# Designing a minibinder for a 4-hydroxybenzoyl-CoA thioesterase

The target was a 4-hydroxybenzoyl-CoA thioesterase from the Chryseobacterium group.

Target sequence: MKFIKEQRIRFEHCDPAGIVFYPRYFEMLNGLMEDFFREVLDYPFENMHQDSGIPTVDIKTQFKSPAKLGDTISKSMYISKLGKTSCTYQYVFSLGDKTVLEGEGTIVFVSFENGGIQPKDWDKLRSKMEDYLAG

Starting binder sequence: GRRRFDDLDDLLDFLRDFGRGFGTDPDFTFSVEIRNAISFLDKNGFRLTRLMKFTRTRNGEEEVIDVELTVYFDDDDEDLLRRIFRFFAR

Co-folded model of the target and the binder:
Amino acid sequence: MKFIKEQRIRFEHCDPAGIVFYPRYFEMLNGLMEDFFREVLDYPFENMHQDSGIPTVDIKTQFKSPAKLGDTISKSMYISKLGKTSCTYQYVFSLGDKTVLEGEGTIVFVSFENGGIQPKDWDKLRSKMEDYLAG
Amino acid sequence: GRRRFDDLDDLLDFLRDFGRGFGTDPDFTFSVEIRNAISFLDKNGFRLTRLMKFTRTRNGEEEVIDVELTVYFDDDDEDLLRRIFRFFAR
């Protein structure tokens, strides 16, 4: 299944011509992932970040058409690979029938306990994440 | 080409220049790939060291720019680049 959120394009996202400055899309992607952890996994960042994190190892994005001030875009994601301590997800931002951007990212679940960074098993989170695993 | 940045203003100038024309030029597409994210110095700040590949196609011509970025952020910095690159350090 896919996880989908809407995003209003606001003045703060745009250059003087009213076109989204493309690095701002990564902030919107971060919001999508944060909402996934909160709403699907019941594991919001404010709880996670007390002792853990999900740093990004790799991300690849193709920017295909612009979004403009006032647009409402659809942000969708699904999981394409779920490892023991890692997750690769696919995402698409759309405006109607047009693709704004598409790409993939890989996160690793880590613990910051005891002054180090160590991989962490998804464990209880895995079964819910599997609901979004495709392919 | 290859570029190296250790100044946030120079990086921002690059990002703006690379994307100039997207949304107004009909044959302009581009992609960004980022690998080997470097995480925290401590809980008050972080260092970002990235290997990035910027690819753009316009007017039928493809350009690839490999970028190495090393920058430092702290918790007191609320600029645009900090918000964007915090995504990769979480």

All structures and binding effects here were computed, and only experiments could confirm them.

## Candidate 1

Alanine in place of the binder's Arg35 left predicted affinity about the same. Both side chains, on the binder's second strand, only grazed the target's Val57 and Asp58. The arginine's charge apparently contributed little in this pose. The starting design remained the current lead.

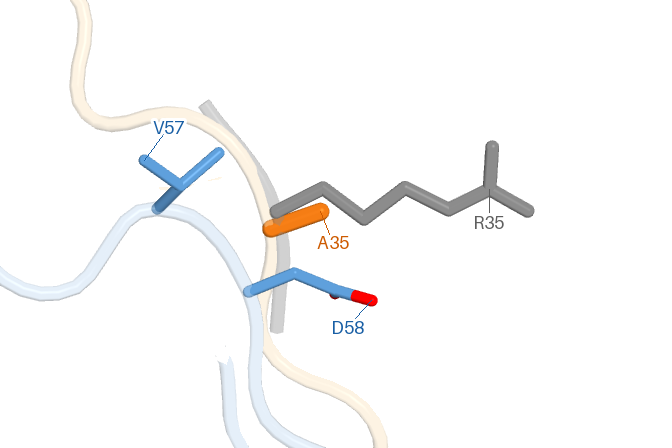
Alanine (orange) in place of the binder's Arg35 (gray), with the target's Val57 and Asp58 (blue). Here and below, any dashes link polar atoms that lie close in one sampled model; only those that persist from model to model count as bonds in the text.

## Candidate 2

With glutamine in place of Arg50, on the binder's third strand, predicted affinity was lower. Neither residue kept a consistent contact with the target, so the contacts did not explain the loss. The substitution was dropped.

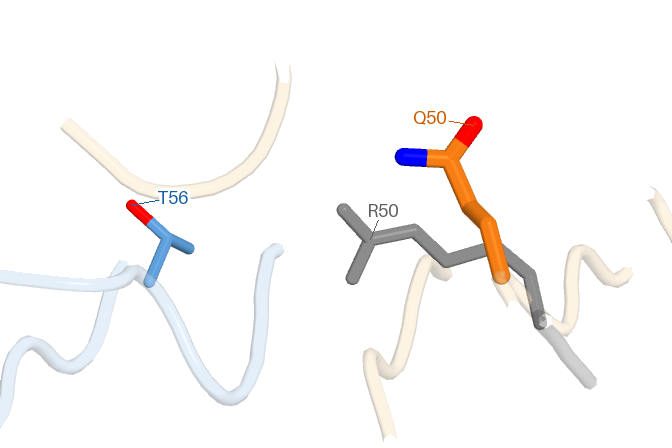
Glutamine in place of the binder's Arg50, shown with the target's Thr56.

## Candidate 3

Arginine in place of the binder's Phe22 was predicted to be very harmful. From its loop, the phenylalanine had rested against the target's Phe63, Lys64, Ser65 and Pro66. With arginine, the binder could not be placed reliably on the target. A flexible, charged side chain was probably a poor substitute for a flat ring on this surface, and Phe22 stayed.

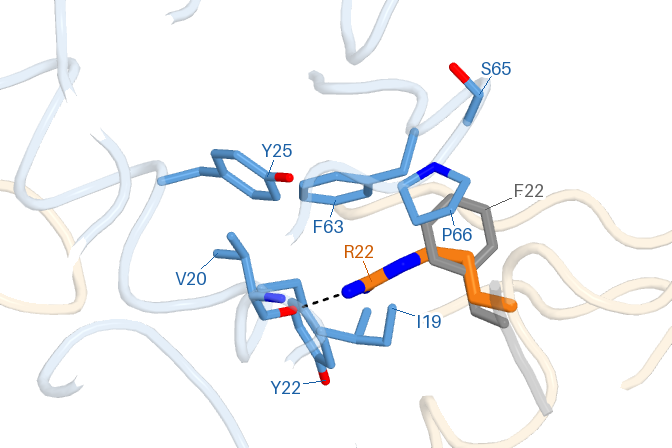
Arginine in place of the binder's Phe22, with target residues including Phe63, Ser65 and Pro66.

## Candidate 4

Glutamate in place of Val32 and phenylalanine in place of Ile34, both on the binder's second strand, made predicted affinity much lower. The original residues had formed backbone hydrogen bonds with the target's Thr61 and Ile59, respectively, and Val32 had also touched the target's Phe63. The candidate had no dependable bound arrangement and was discarded.

Valine and isoleucine branch close to the backbone and suit strands well. Either the new charge or the added bulk might have disturbed the pairing of binder and target strands, but the two effects could not be separated.

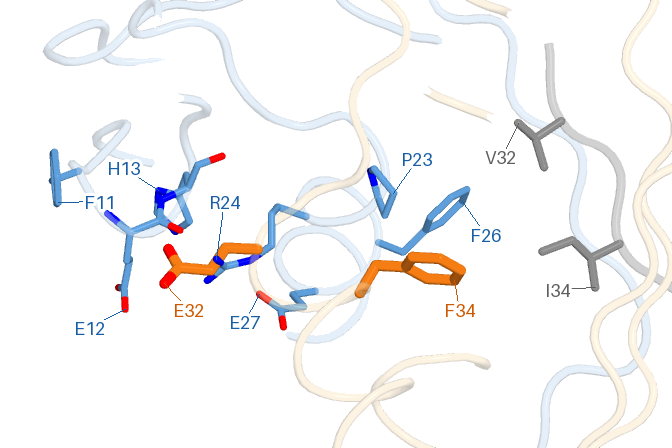
Glutamate in place of the binder's Val32 and phenylalanine in place of its Ile34, laid onto the earlier pose, with target residues including Pro23, Arg24, Phe26 and Glu27.

## Candidate 5

Leucine in place of Phe30 and leucine in place of Phe46 were together predicted to be helpful. On the binder's second strand, Leu30 kept the phenylalanine's contacts with the target's Tyr22 and Phe63, including the backbone hydrogen bond to Phe63. Position 46, on the third strand, had no lasting target contact before or after.

The binder also shifted. Its Leu12, Phe40 and Phe54 gained contacts with the target's Pro23, Ile117 and Tyr22, respectively. Its Leu15 stopped packing against the target's Tyr22, its Phe22 left the target's Pro66, and its Glu33 no longer lay near the like charge of the target's Asp58. Smaller nonpolar side chains may have let the binder settle more favorably, though neither substitution could be credited alone. This candidate became the current lead.

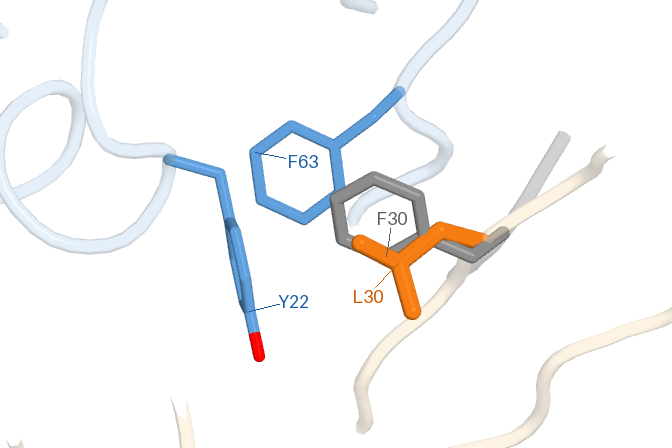
Leucine in place of the binder's Phe30, with the target's Tyr22 and Phe63.

## Candidate 6

Leucine in place of Phe85, in the binder's second helix, was predicted to be harmless. The ring had touched the target's His49, Ser52, Gly53 and Phe112, whereas leucine reached only His49 and Phe112. Nonpolar contact with those two rings seemed sufficient here. With no gain, the current lead kept Phe85.

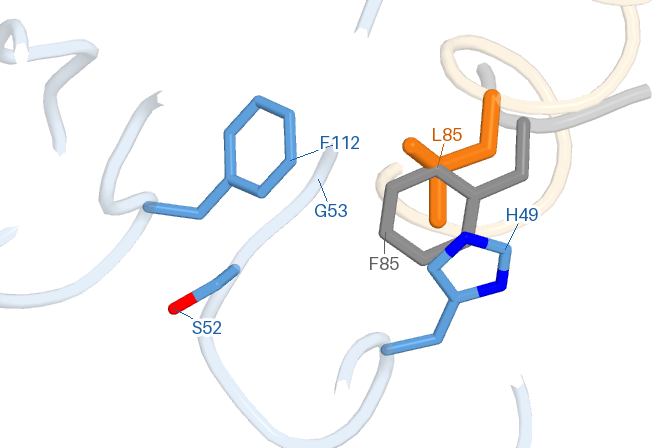
Leucine in place of the binder's Phe85, with the target's His49, Ser52, Gly53 and Phe112.

## Candidate 7

Predicted affinity was far lower with phenylalanine in place of the binder's Glu33. The glutamate, on the second strand, had lain against the target's Lys60, and without it the binder's placement became uncertain. An acidic side chain plausibly suited the neighboring lysine, although the modelled contact was packing rather than a salt bridge. Glu33 was retained.

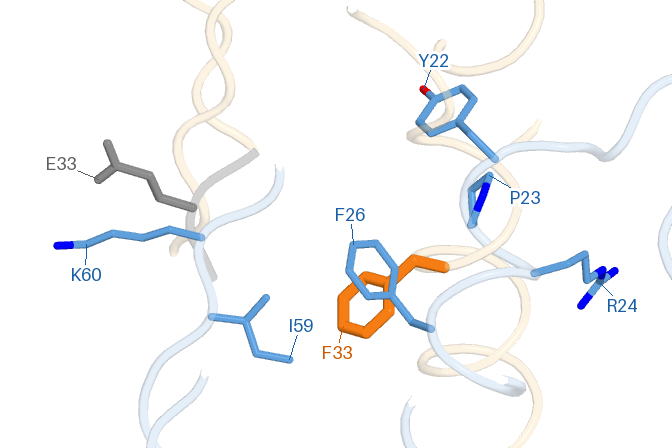
Phenylalanine in place of the binder's Glu33, laid onto the earlier pose, with target residues including Ile59 and Lys60.

## Candidate 8

Leucine in place of the binder's Ala89 made little difference to predicted affinity. At the end of the second helix, both residues hydrogen-bonded through their backbone to the target's Asn30, and leucine added side-chain contact with it. A nonpolar group probably had little to gain against a polar amide. The current lead was unchanged.

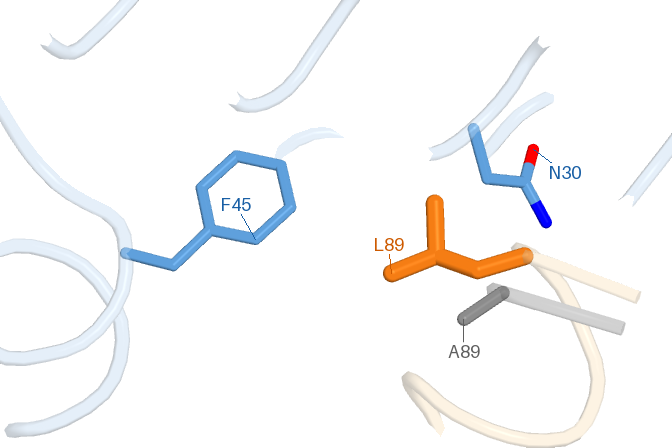
Leucine in place of the binder's Ala89, with the target's Asn30 and Phe45.

## Candidate 9

With tyrosine in place of the binder's Phe22, predicted affinity was higher. In the current lead, the phenylalanine had lain along the target's Phe63, Lys64 and Ser65. The tyrosine settled against the target's own Tyr22 and its Pro66.

Aromatic rings often pack well against proline and one another, so the new seating may account for the gain. Unlike the arginine tried earlier, tyrosine preserved a ring in this loop, though no hydrogen bond was seen for its hydroxyl. This candidate took over as the current lead.

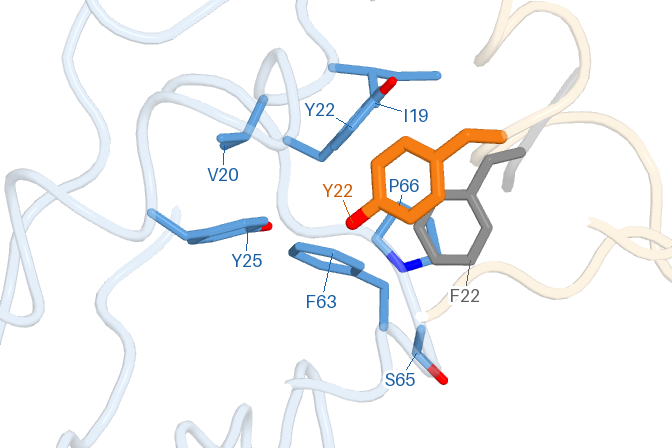
Tyrosine in place of the binder's Phe22, with target residues including Tyr22, Phe63, Ser65 and Pro66.

## Candidate 10

Methionine in place of Phe54, on the binder's third strand, was predicted to be helpful. In the current lead, the phenylalanine had only brushed the target's Tyr22, while methionine packed against it. A flexible, sulfur-containing chain could presumably fit against that ring more easily than a rigid one. Although the binder's Ile34 lost side-chain contact with the target's Ile59, this candidate became the current lead.

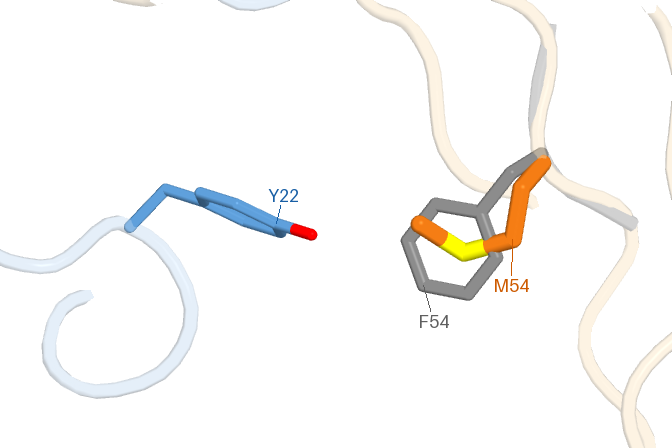
Methionine in place of the binder's Phe54, with the target's Tyr22.

## Candidate 11

Methionine in place of Leu30, combined with leucine in place of Phe85, lowered the binder's predicted affinity. Met30 kept the contacts with the target's Tyr22 and Phe63 and the backbone bond to Phe63. Leu85 still touched the target's His49 and Phe112. These unchanged contacts offered no explanation. Leu85 had been tolerated in an earlier design, which cast suspicion on Met30 without isolating it. Neither substitution was kept.

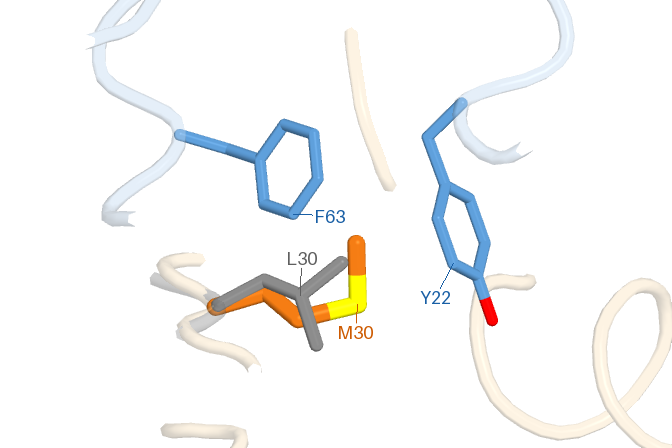
Methionine in place of the binder's Leu30, with the target's Tyr22 and Phe63.

## Candidate 12

Serine in place of the binder's Ala89 was predicted to be harmless. In this pose, either residue only skimmed the target's Glu27 and Asn30, and the added hydroxyl formed no hydrogen bond to the target. As with leucine, this helix end seemed indifferent to its side chain. Ala89 stayed.

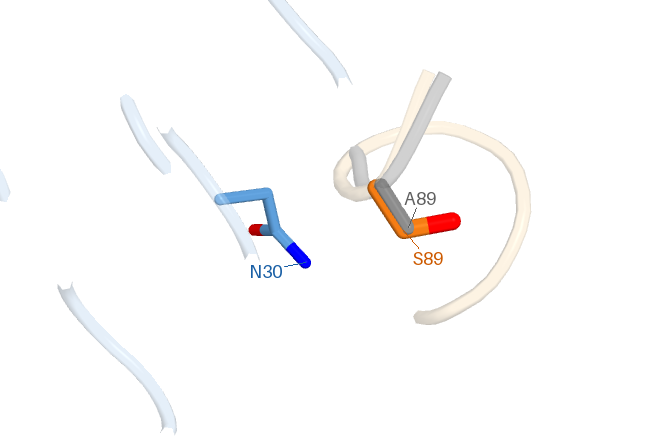
Serine in place of the binder's Ala89, with the target's Asn30.

## Candidate 13

Glutamine in place of Leu15, together with leucine in place of Phe85, was predicted to be harmful. In the binder's first helix, Gln15 preserved a backbone hydrogen bond to the target's Tyr22 and contact with its Pro23. Leu85 stayed against the target's His49 and Phe112. Elsewhere, the binder's Tyr22 gained a hydrogen bond to the backbone of the target's Ser65, and the binder's Phe88 lost contact with the target's Thr56.

A polar amide may have suited the nonpolar proline less well than leucine did, but glutamine was never tried alone. The pair was set aside.

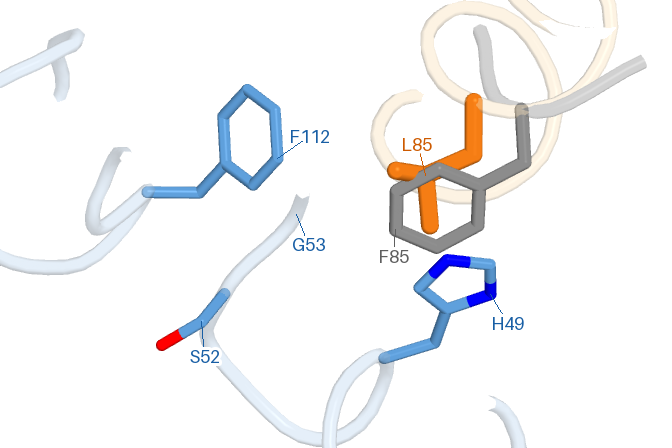
Leucine in place of the binder's Phe85, with the target's His49, Ser52, Gly53 and Phe112.

## Candidate 14

Predicted affinity hardly moved with glutamate in place of the binder's Leu12. The leucine, in the first helix, had touched the target's Phe21 and Pro23. Glutamate kept Phe21, lost Pro23 and formed a salt bridge with the target's Arg24, but it also approached the target's acidic Glu27. The binder's Arg90 came near the like-charged Arg24 as well. Repulsion and lost packing may have cancelled the new attraction, and the current lead stood.

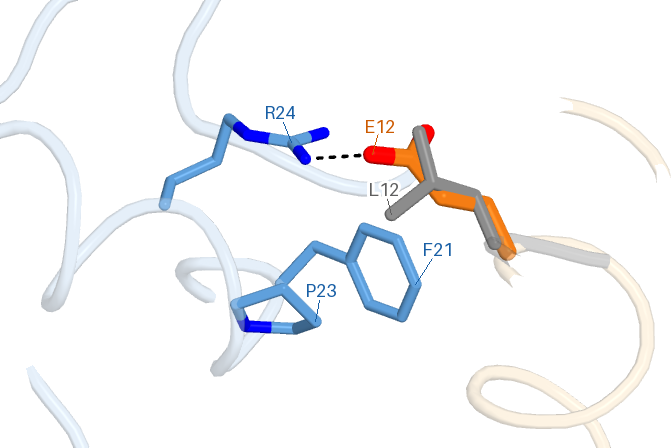
Glutamate in place of the binder's Leu12, with the target's Phe21, Pro23 and Arg24.

## Candidate 15

Glutamate in place of Leu12 and isoleucine in place of Arg90 were jointly predicted to be harmless. The binder's Glu12 again formed a salt bridge with the target's Arg24, this time losing both Phe21 and Pro23. At the binder's tail, arginine had scarcely reached the target's Glu27, whereas isoleucine lay against the target's Phe26, Thr56 and Ile59.

The binder's Phe85 gained contact with the target's Ser52 and Gly53, and its Ala89 with the target's Asn30, while its Phe88 left the target's Thr56. The gains and losses apparently balanced, and neither substitution was carried forward.

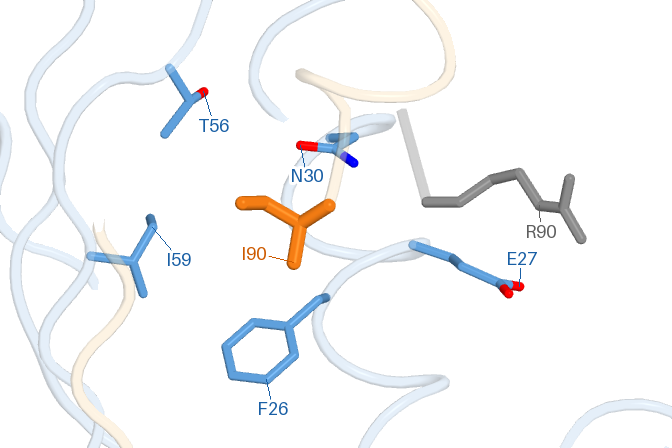
Isoleucine in place of the binder's Arg90, with the target's Phe26, Glu27, Asn30, Thr56 and Ile59.

## Candidate 16

Alanine in place of the binder's Glu33 was predicted to be very harmful. Glutamate had rested against the target's Lys60, and the alanine variant yielded no reliable complex. Since a small nonpolar residue fared as poorly as the large phenylalanine, the likely problem was the loss of glutamate's charge or polarity rather than crowding. The current lead kept Glu33.

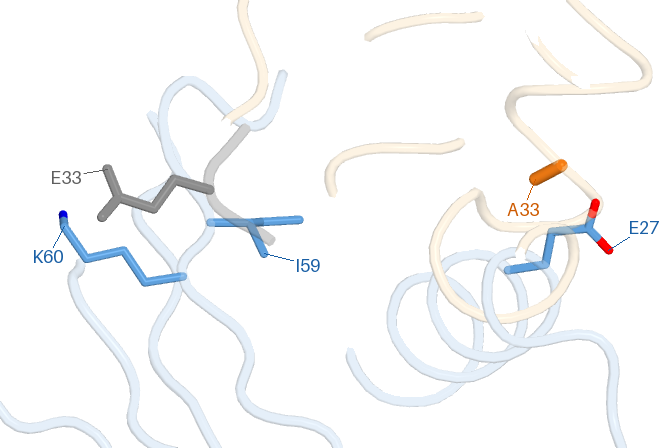
Alanine in place of the binder's Glu33, laid onto the earlier pose, with the target's Glu27, Ile59 and Lys60.

## Candidate 17

Tyrosine in place of the binder's Gly23 gave lower predicted affinity. This loop glycine had only grazed the target's Ile19 and Pro66, and the new ring packed against Ile19. Next door, the binder's Tyr22 gained a hydrogen bond to the backbone of the target's Ser65 but lost contact with the target's Tyr22. Glycine's small size or flexibility may have helped seat its neighbor, and it was retained.

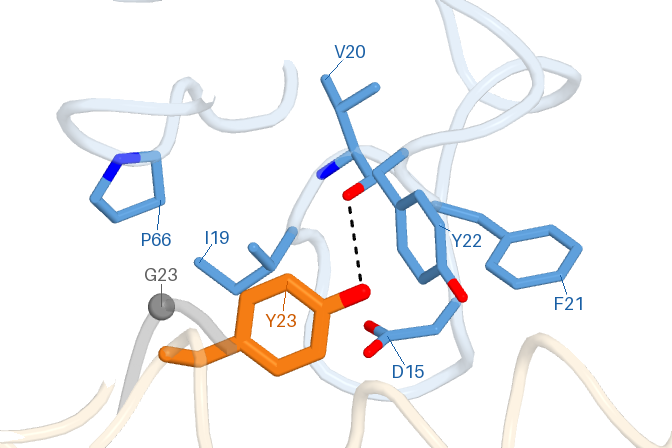
Tyrosine in place of the binder's Gly23, with target residues including Ile19, Tyr22 and Pro66.

## Candidate 18

With tryptophan in place of the binder's Ile34, predicted affinity was lower. The backbone hydrogen bond to the target's Ile59 survived, and side-chain contact spread from the target's Phe26 to its Thr56 and Ile59 as well. The wider contact did not account for the loss, though a bulky ring may have strained the paired strands. The substitution was not adopted.

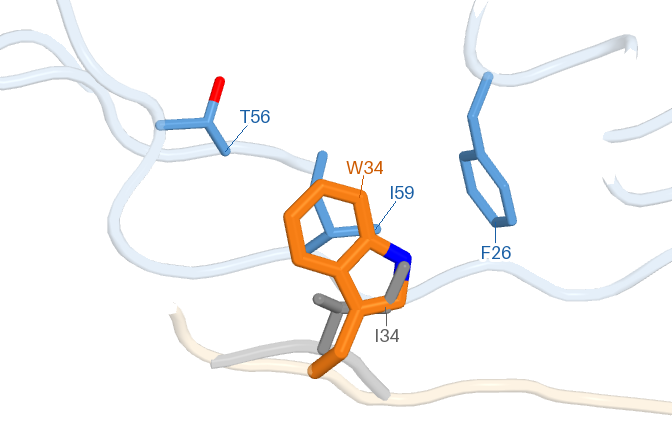
Tryptophan in place of the binder's Ile34, with the target's Phe26, Thr56 and Ile59.

## Candidate 19

Histidine in place of the binder's Val32 made predicted affinity much lower. Valine had nestled against the target's Phe26 and Phe63 while bonding through its backbone to the target's Thr61. With histidine, no trustworthy bound arrangement emerged. Together with the earlier variant carrying glutamate here, this suggested that the site suited a compact nonpolar residue better than a larger, polar one. Val32 stayed.

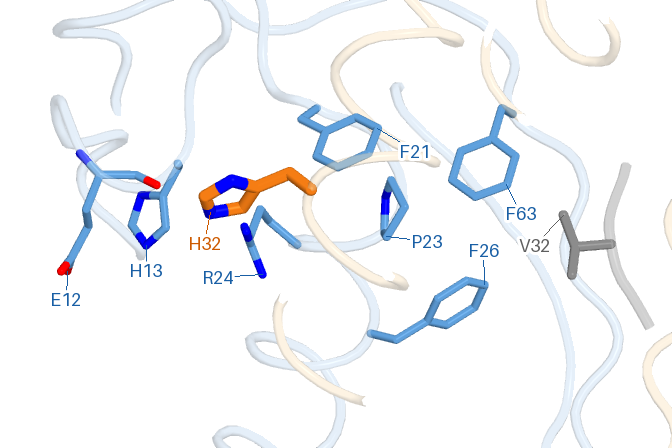
Histidine in place of the binder's Val32, laid onto the earlier pose, with target residues including Phe26 and Phe63.

## The resulting design

Candidate 10 was the best overall, with a confidently modelled interface and much higher predicted affinity than the starting design. It carried tyrosine in place of Phe22, leucine in place of both Phe30 and Phe46, and methionine in place of Phe54.

Final binder sequence: GRRRFDDLDDLLDFLRDFGRGYGTDPDFTLSVEIRNAISFLDKNGLRLTRLMKMTRTRNGEEEVIDVELTVYFDDDDEDLLRRIFRFFAR

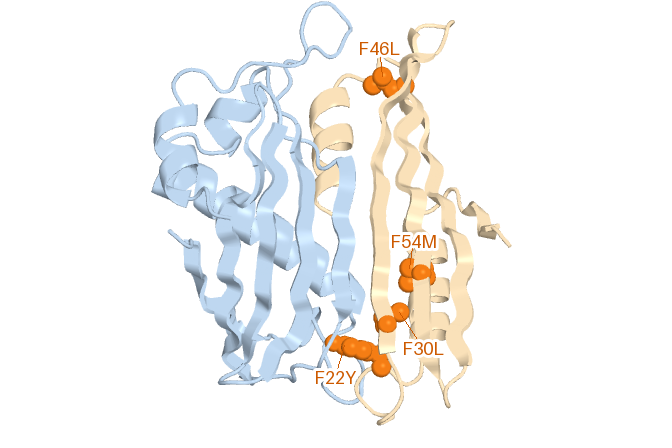
The whole final complex, with the target in pale blue, the binder in pale orange and the side chains that differ from the start as orange spheres.

## What the predictions favored

The predictions favored a binder strand paired with the target's, with backbone hydrogen bonds from the binder's Leu30, Val32, Ile34 and Asn36 to the target's Phe63, Thr61, Ile59 and Val57, respectively. Compact, branched nonpolar residues suited binder positions 32 and 34, against the target's Phe26 and Phe63, and glutamate suited position 33, beside the target's Lys60. The binder's Arg35 formed a salt bridge with the target's Asp58 in the final model, though it had been dispensable at the start.

Around the target's Tyr22, the predictions favored tyrosine at binder position 22, where the ring also reached the target's Ile19, Phe63 and Pro66, and methionine at 54. Leucine at 30 was favored too, but its gain came only alongside leucine at 46.

On the flanks, the binder's Leu12, Leu15 and Arg16 covered the target's Phe21 and Pro23, and its Ile38 and Phe40 met the target loop around Ile117. Nonpolar residues at binder positions 81, 84, 85 and 88 lay against the target's His49, Pro55, Thr56 and Phe112. Many of these flanking positions were never varied, and the substitutions tried at 12, 89 and 90 brought no predicted gain.

The predictions argued most strongly against arginine at binder position 22, larger polar residues at 32 and nonpolar residues at 33. They also disfavored bulky rings at 23 and 34, even when these added contacts, and glutamine at 50, away from the steady contacts of the interface.